# Mutating a minibinder against a Rhodobacterales sulfite reductase

The target was sulfite reductase from Rhodobacterales, possibly a single domain of it: MPRRFTPKVVTANDLLLGDVVWQTADNSWTRNISEAEYLDDEDTANARLSQAESQQSVIVGAYLADAKLGDNGPEPTHFREEFRVSGPSTYANAQQAEASNV

The starting binder was an 83-residue minibinder: SELRRRRFRALLRAARNIKGELALDPDEQVQKRFFESVKRLARVSSRARRAAIRILREALNIVDDEQFRRQIRSHIRAYEALQ

This is the structural model for those sequences.
């Protein structure tokens, strides 16, 4: 049975605070999944992932996550990806944890 | 150094965040990211390596897959041998 490509975003954990980030079309990293580059072509998605994997000084654990295109940009399609968007791995929670160590 | 301490905290938080993802859905992709993040953490310092070992032990309380559990134990043994 052939494996069908499904649309993706590139995501990782940022090495500033260890929080979740998504790759933008201009090779930057955003904390807002709706700003992520929506990747509906397998060769493009693999190339973008390879570029992210070369940024070891900035991120860790880059991978292709399934995404759907909503009215305001990419959205998660899986509970684990929703956890990354709004759970304890977010920038806001990491910022709060870092401030508490002051 | 300040840079090493910042790197330690960020990698520690990243590894803990990915460990949390194992609790939701421990597929092969998150397993690979987990080991990658722990390896990155363990390279920072002896203190960071001890933290990596602790995180690996915590993951044993989360995951049920025997092959994954064996891999976790293997990593723990390897890092402990460097202490």

The site comprised the target's Asn13 to Val20 stretch, with its Leu15-Leu16-Leu17 loop, the Gln56 to Tyr63 segment, and helical residues including Phe79, Arg80, Phe83 and Arg84. The binder's first helix ran from the leucines to the phenylalanines, its following loop met target Arg80, and its second helix lay against target Val60, Gly61 and Tyr63. All structures and outcomes here were computed rather than measured, and may not reflect real binding. Each design was made from the best binder so far, the template.

1. Binder Arg13 was mutated to Gln and Arg43 to Glu. Arg13 had hydrogen-bonded to the target's Leu17 backbone, touched Ala94 and paired with Glu98; Arg43 had no steady partner. The predicted hold on the target became tighter, and this design became the template. Gln13 rested on target Leu17, and binder Arg9 also let go of Glu98. Those salt bridges were apparently dispensable, though neither mutation could be credited alone.

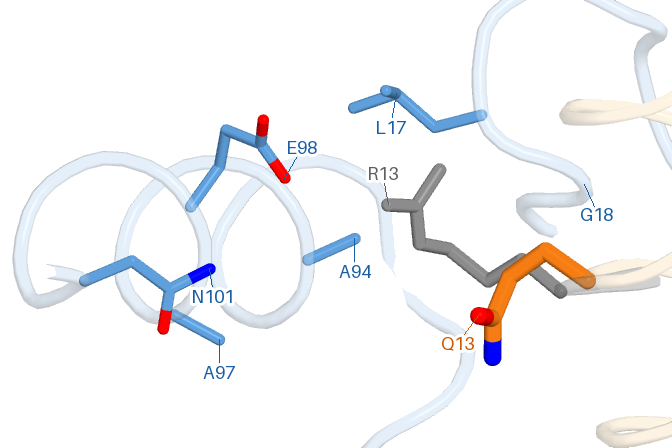
Arg13 to Gln near target Leu17, Ala94 and Glu98, with the old side chain gray, the new one orange and target residues blue. These views use one predicted model apiece and draw its polar contacts as dashes; the text counts only contacts that most of the models share.

2. Binder Asn17, which hydrogen-bonded to the target's Gly18 backbone and touched Ser89, was changed to His. This design was predicted to bind far worse. It had no reliable placement on the target; perhaps the rigid ring fitted poorly where a small amide had sat.

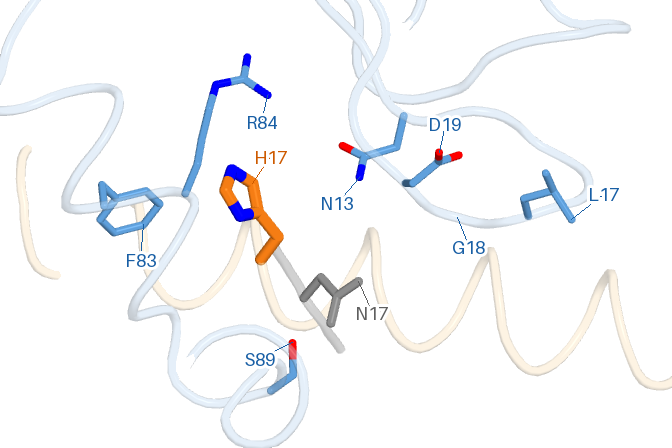
Asn17 to His near target Gly18, Phe83, Arg84 and Ser89.

3. Binder Leu24 went to Met and Arg33 to Pro. Leu24 had touched target Phe83, while Arg33 lay on target Gly61 and Tyr63. Modelled engagement was severely impaired, and the binding mode became uncertain. Proline lacks the backbone NH needed within a helix and may have disrupted the second one, although Met24 could have contributed.

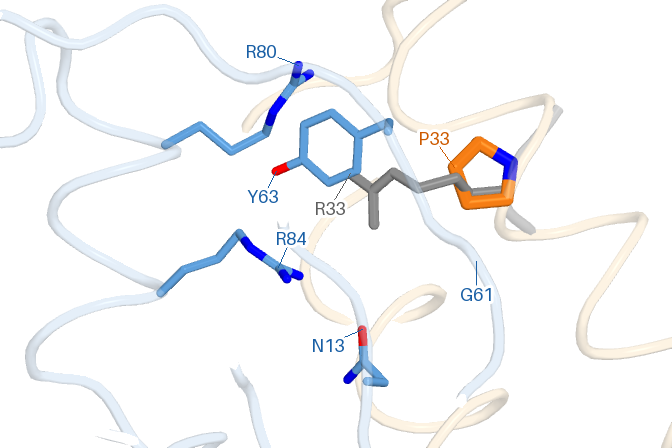
Arg33 to Pro, laid onto the template's pose, near target Gly61, Tyr63, Arg80 and Arg84.

4. Binder Ala10, which sat against target Leu15, was mutated to Leu. Modelling suggested a large loss of affinity, with no convincing docked arrangement. Although the neighboring surface was hydrophobic, the helix probably approached it too closely to accommodate much more than a methyl group.

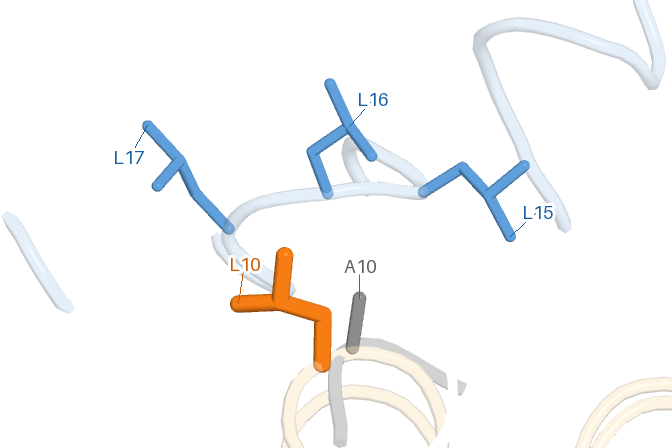
Ala10 to Leu beside target Leu15, Leu16 and Leu17.

5. Binder Arg7, which only grazed target Leu15, Gln56 and Ser57, was changed to Ala. Predicted binding fell sharply, and the binder could not be placed with confidence. Such light contacts did not explain so large an effect.

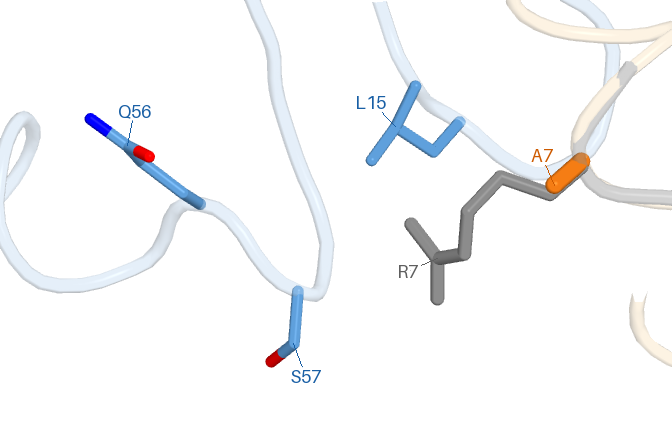
Arg7 to Ala beside target Leu15, Gln56 and Ser57.

6. Binder Arg7 went to His, Leu24 to Asp and Glu36 to Met. On the target, Arg7 had brushed Leu15, Gln56 and Ser57, Leu24 had met Phe83, and Glu36 had touched Val60 and hydrogen-bonded to the Gly61 backbone. The variant was expected to bind far less tightly than the template, and its orientation was unresolved. A carboxylate beside phenylalanine and the loss of a hydrogen-bonding group were both plausible costs, as was replacing Arg7.

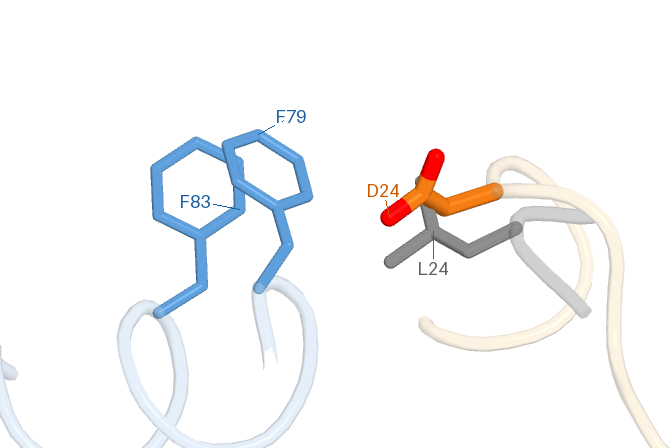
Leu24 to Asp beside target Phe79 and Phe83.

7. Binder Ala15, which made no lasting contact with the target, was mutated to Leu. The computed hold was tighter, and the mutation was carried forward. The leucine also stayed off the target, but other contacts shifted. Binder Arg7 hydrogen-bonded to the target's Ser57 backbone, Ala10 reached target Leu17 and Gln13 reached target Gly18, while binder Asn17 and Ile18 left target Ser89 and Asn13, respectively. The benefit was presumably indirect, perhaps through how the first helix sat within the binder.

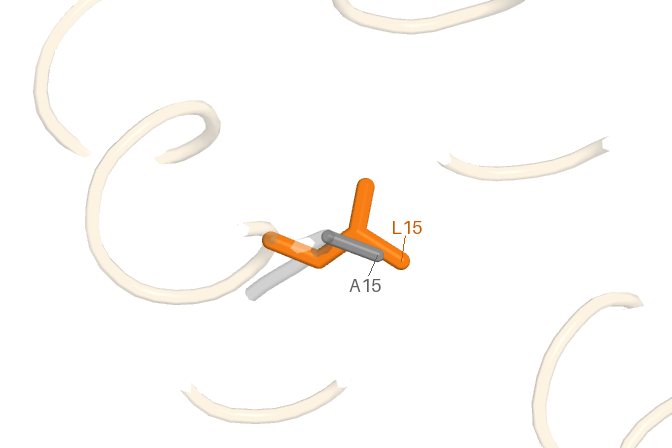
Ala15 to Leu, with no target residue close enough to draw.

8. Binder Ala14 went to Gly, Asp27 to Ser and Arg33 to Lys. Ala14 had touched target Asn13, Asp27 had paired with target Arg80, and Arg33 had covered target Gly61 and Tyr63. The combination was predicted to bind much worse and gave no trustworthy complex. Glycine may have loosened the helix, and serine could not supply the salt bridge, but the three effects were inseparable.

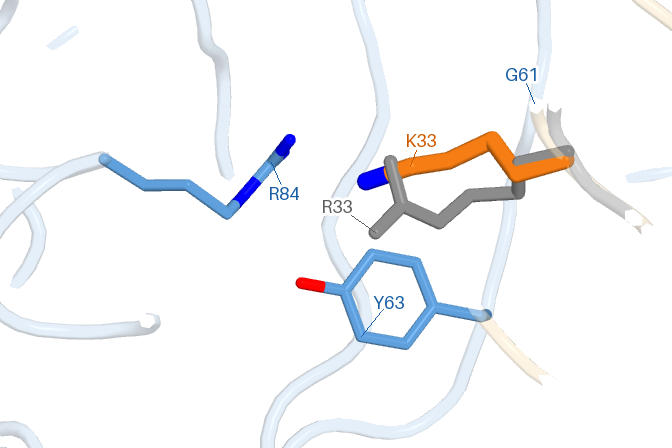
Arg33 to Lys, laid onto the template's pose, near target Gly61, Tyr63 and Arg84.

9. Binder Asn17 went to Gln, Leu24 to Ile and Ser37 to Val. On the target, Asn17 had bonded to the Gly18 backbone, Leu24 had contacted Phe79 and Phe83, and Ser37 had skimmed Val60. Modelled engagement was enhanced, and all three entered the template. Gln17 traded the hydrogen bond for packing against target Val20, Phe83 and Arg84. Ile24 kept both phenylalanines and added target Arg80, and Val37 settled on target Val60. Together, the broader packing seemed to outweigh the losses, which included binder Arg7's bond to target Ser57.

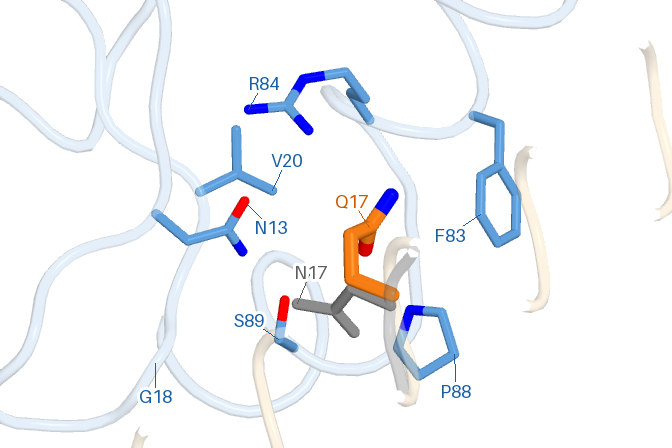
Asn17 to Gln among target Gly18, Val20, Phe83 and Arg84.

10. Asp25, in the binder's loop, was changed to Gly. It had held target Arg80 through both a backbone hydrogen bond and a salt bridge. Modelling indicated a large loss of affinity. The backbone bond survived, but the salt bridge was gone, and new contacts from binder Gln17 to target Ser89 and binder Asp27 to Arg80 did not compensate. The missing charge, a more flexible loop, or both were likely responsible.

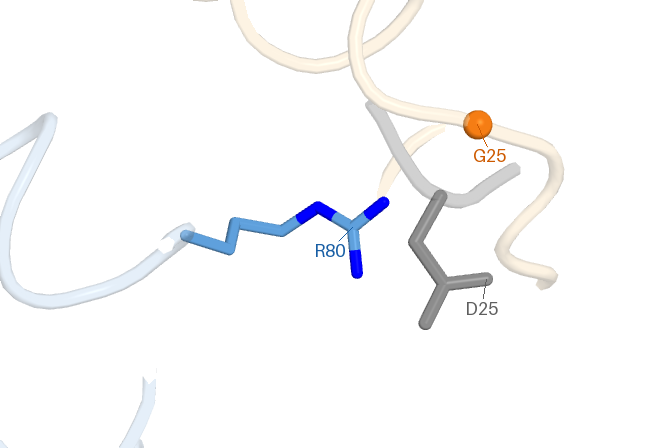
Asp25 to Gly beside target Arg80.

11. Binder Ala14, Glu21 and Gln29 were each mutated to Tyr. On the target, Ala14 had touched Asn13, Gln29 had touched Tyr63, and Glu21 had nestled against Arg80, Phe83 and Arg84, forming a salt bridge with the last. Predicted binding dropped steeply, leaving no well-defined pose. Three large rings may have crowded the interface, in addition to removing a complementary charge.

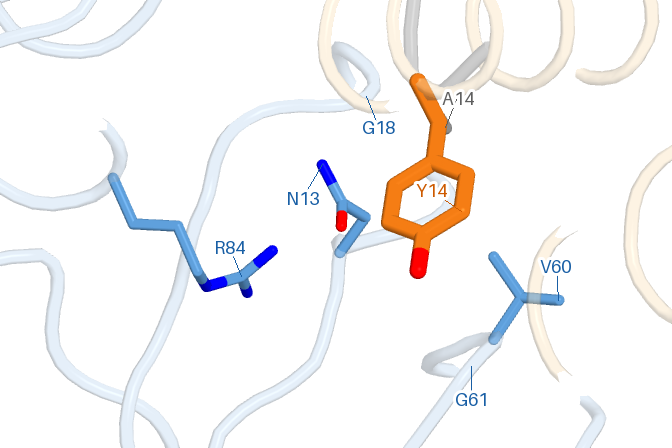
Ala14 to Tyr, laid onto the template's pose, near target Asn13, Gly18 and Val60.

12. Binder Arg33 went to Tyr and Glu36 to Val. Arg33 had lain on target Gly61 and Tyr63, near the like charges of Arg80 and Arg84, and Glu36 had bonded to the Gly61 backbone. The variant was expected to bind much less tightly than the template. Tyr33 kept both packing partners, but Val36 made no steady contact. Binder Gln29 gained a bond to the target's Leu64 backbone, while Gln13 left target Leu17. Losing Glu36's hydrogen bond may have outweighed any relief of repulsion, though tyrosine could have had its own cost.

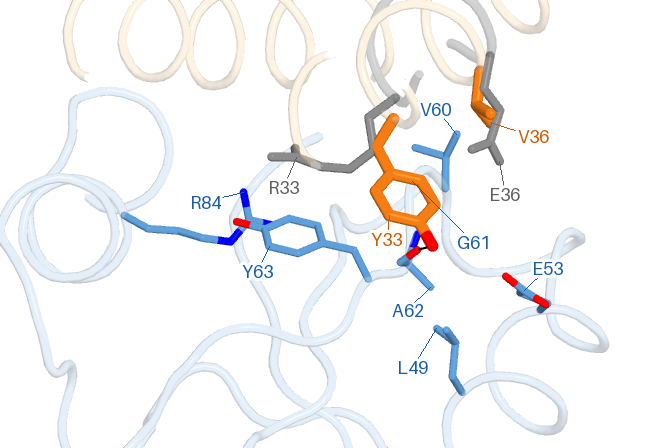
Arg33 to Tyr and Glu36 to Val near target Val60, Gly61, Tyr63 and Arg84.

13. Binder Gln29, which leaned on target Tyr63, was changed to Val. The predicted hold was about the same, and the template was kept. Valine still touched Tyr63, suggesting that this contact did not need an amide. Binder Arg33 switched from packing on target Gly61 to bonding with its backbone, and was no longer close to target Arg80.

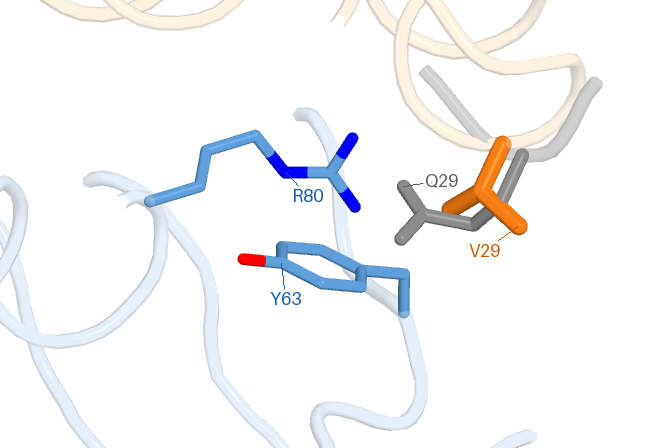
Gln29 to Val near target Tyr63 and Arg80.

14. Binder Leu11 went to Ala, Asp25 to Pro and Glu36 to Ile. They had engaged target Leu15, Arg80 and the Gly61 backbone, respectively. This design was predicted to bind far worse, and no dependable arrangement emerged. It probably weakened three separate parts of the interface at once, so no single mutation could be blamed.

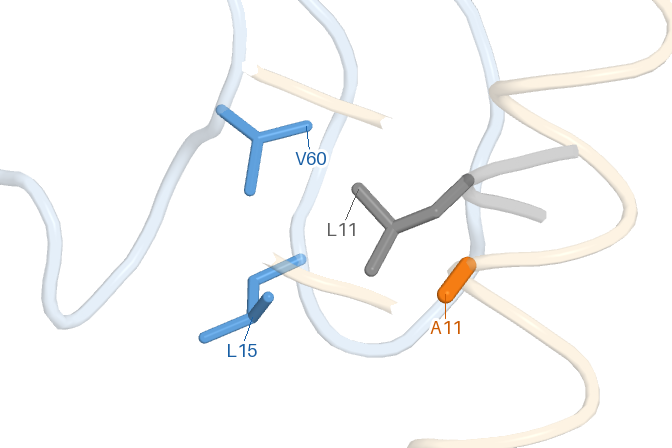
Leu11 to Ala near target Leu15 and Val60.

15. Binder Leu11, in contact with target Leu15, was mutated alone to Trp. Computed engagement was greatly impaired. The indole lay against target Val60 instead, binder Gln13 lost target Leu17, and binder Arg40 lost its bond to the target's Gln56 backbone. The bulky ring seemed to disturb the seating of both helices.

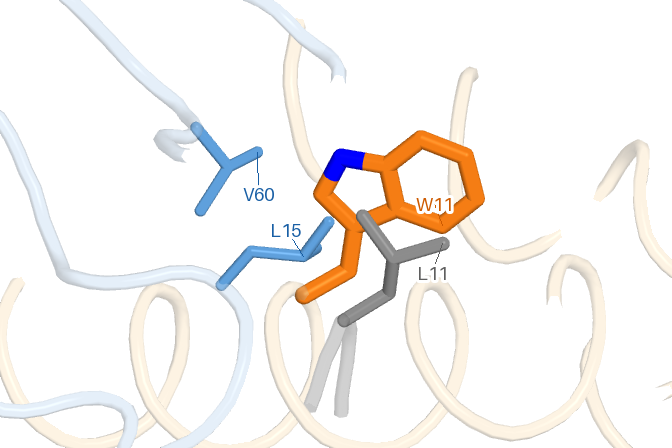
Leu11 to Trp near target Leu15 and Val60.

16. Binder Glu21 went to Phe and Asp25 to Val. These acids had formed salt bridges with target Arg84 and Arg80, respectively. Modelling suggested a large loss of affinity, with the binder's position left in doubt. Despite the nearby target phenylalanines, hydrophobic side chains were apparently poor substitutes for the arginines' acidic partners.

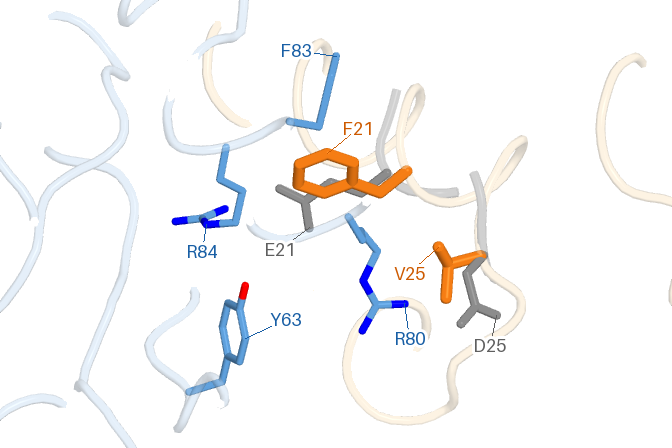
Glu21 to Phe and Asp25 to Val, laid onto the template's pose, near target Arg80, Phe83 and Arg84.

The best binder overall was design 9: SELRRRRFRALLQALRQIKGELAIDPDEQVQKRFFEVVKRLAEVSSRARRAAIRILREALNIVDDEQFRRQIRSHIRAYEALQ

It carried Arg13 to Gln, Ala15 to Leu, Asn17 to Gln, Leu24 to Ile, Ser37 to Val and Arg43 to Glu. It was predicted to bind far better than the starting design, with a confidently modelled interface.

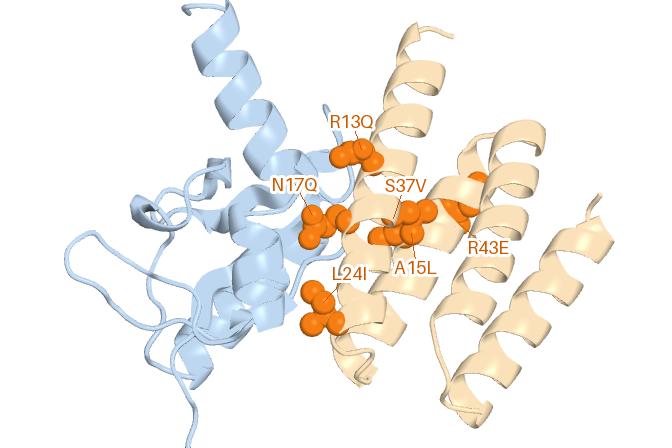
The final complex, with the target pale blue, the binder pale orange and side chains that differ from the start as orange spheres.

The predictions favored a binder that met the target's arginines with acids: Glu21 for target Arg84, and Asp25 and Asp27 for target Arg80, although only Asp25 was tested alone. Beside these, they favored the combination of a flexible Gln17 reaching target Val20 and Phe83, hydrophobic Ile24 on the phenylalanines, and Val37 on target Val60. The target's leucine loop was best matched by a long Arg7, a small Ala10 and a medium-sized Leu11, with Gln13 and Ala14 alongside. Binder Arg33 and Glu36 near target Gly61 also looked worth keeping, on evidence from combined mutations only.

Binder position 29 accepted either Gln or Val, and leucine was preferred to alanine at binder position 15, outside the interface. The predictions argued against extra bulk at binder positions 10 and 11, histidine at 17 and trimming Arg7, and, less directly, against proline or glycine in the contacting helices and replacing the interface acids with hydrophobic residues.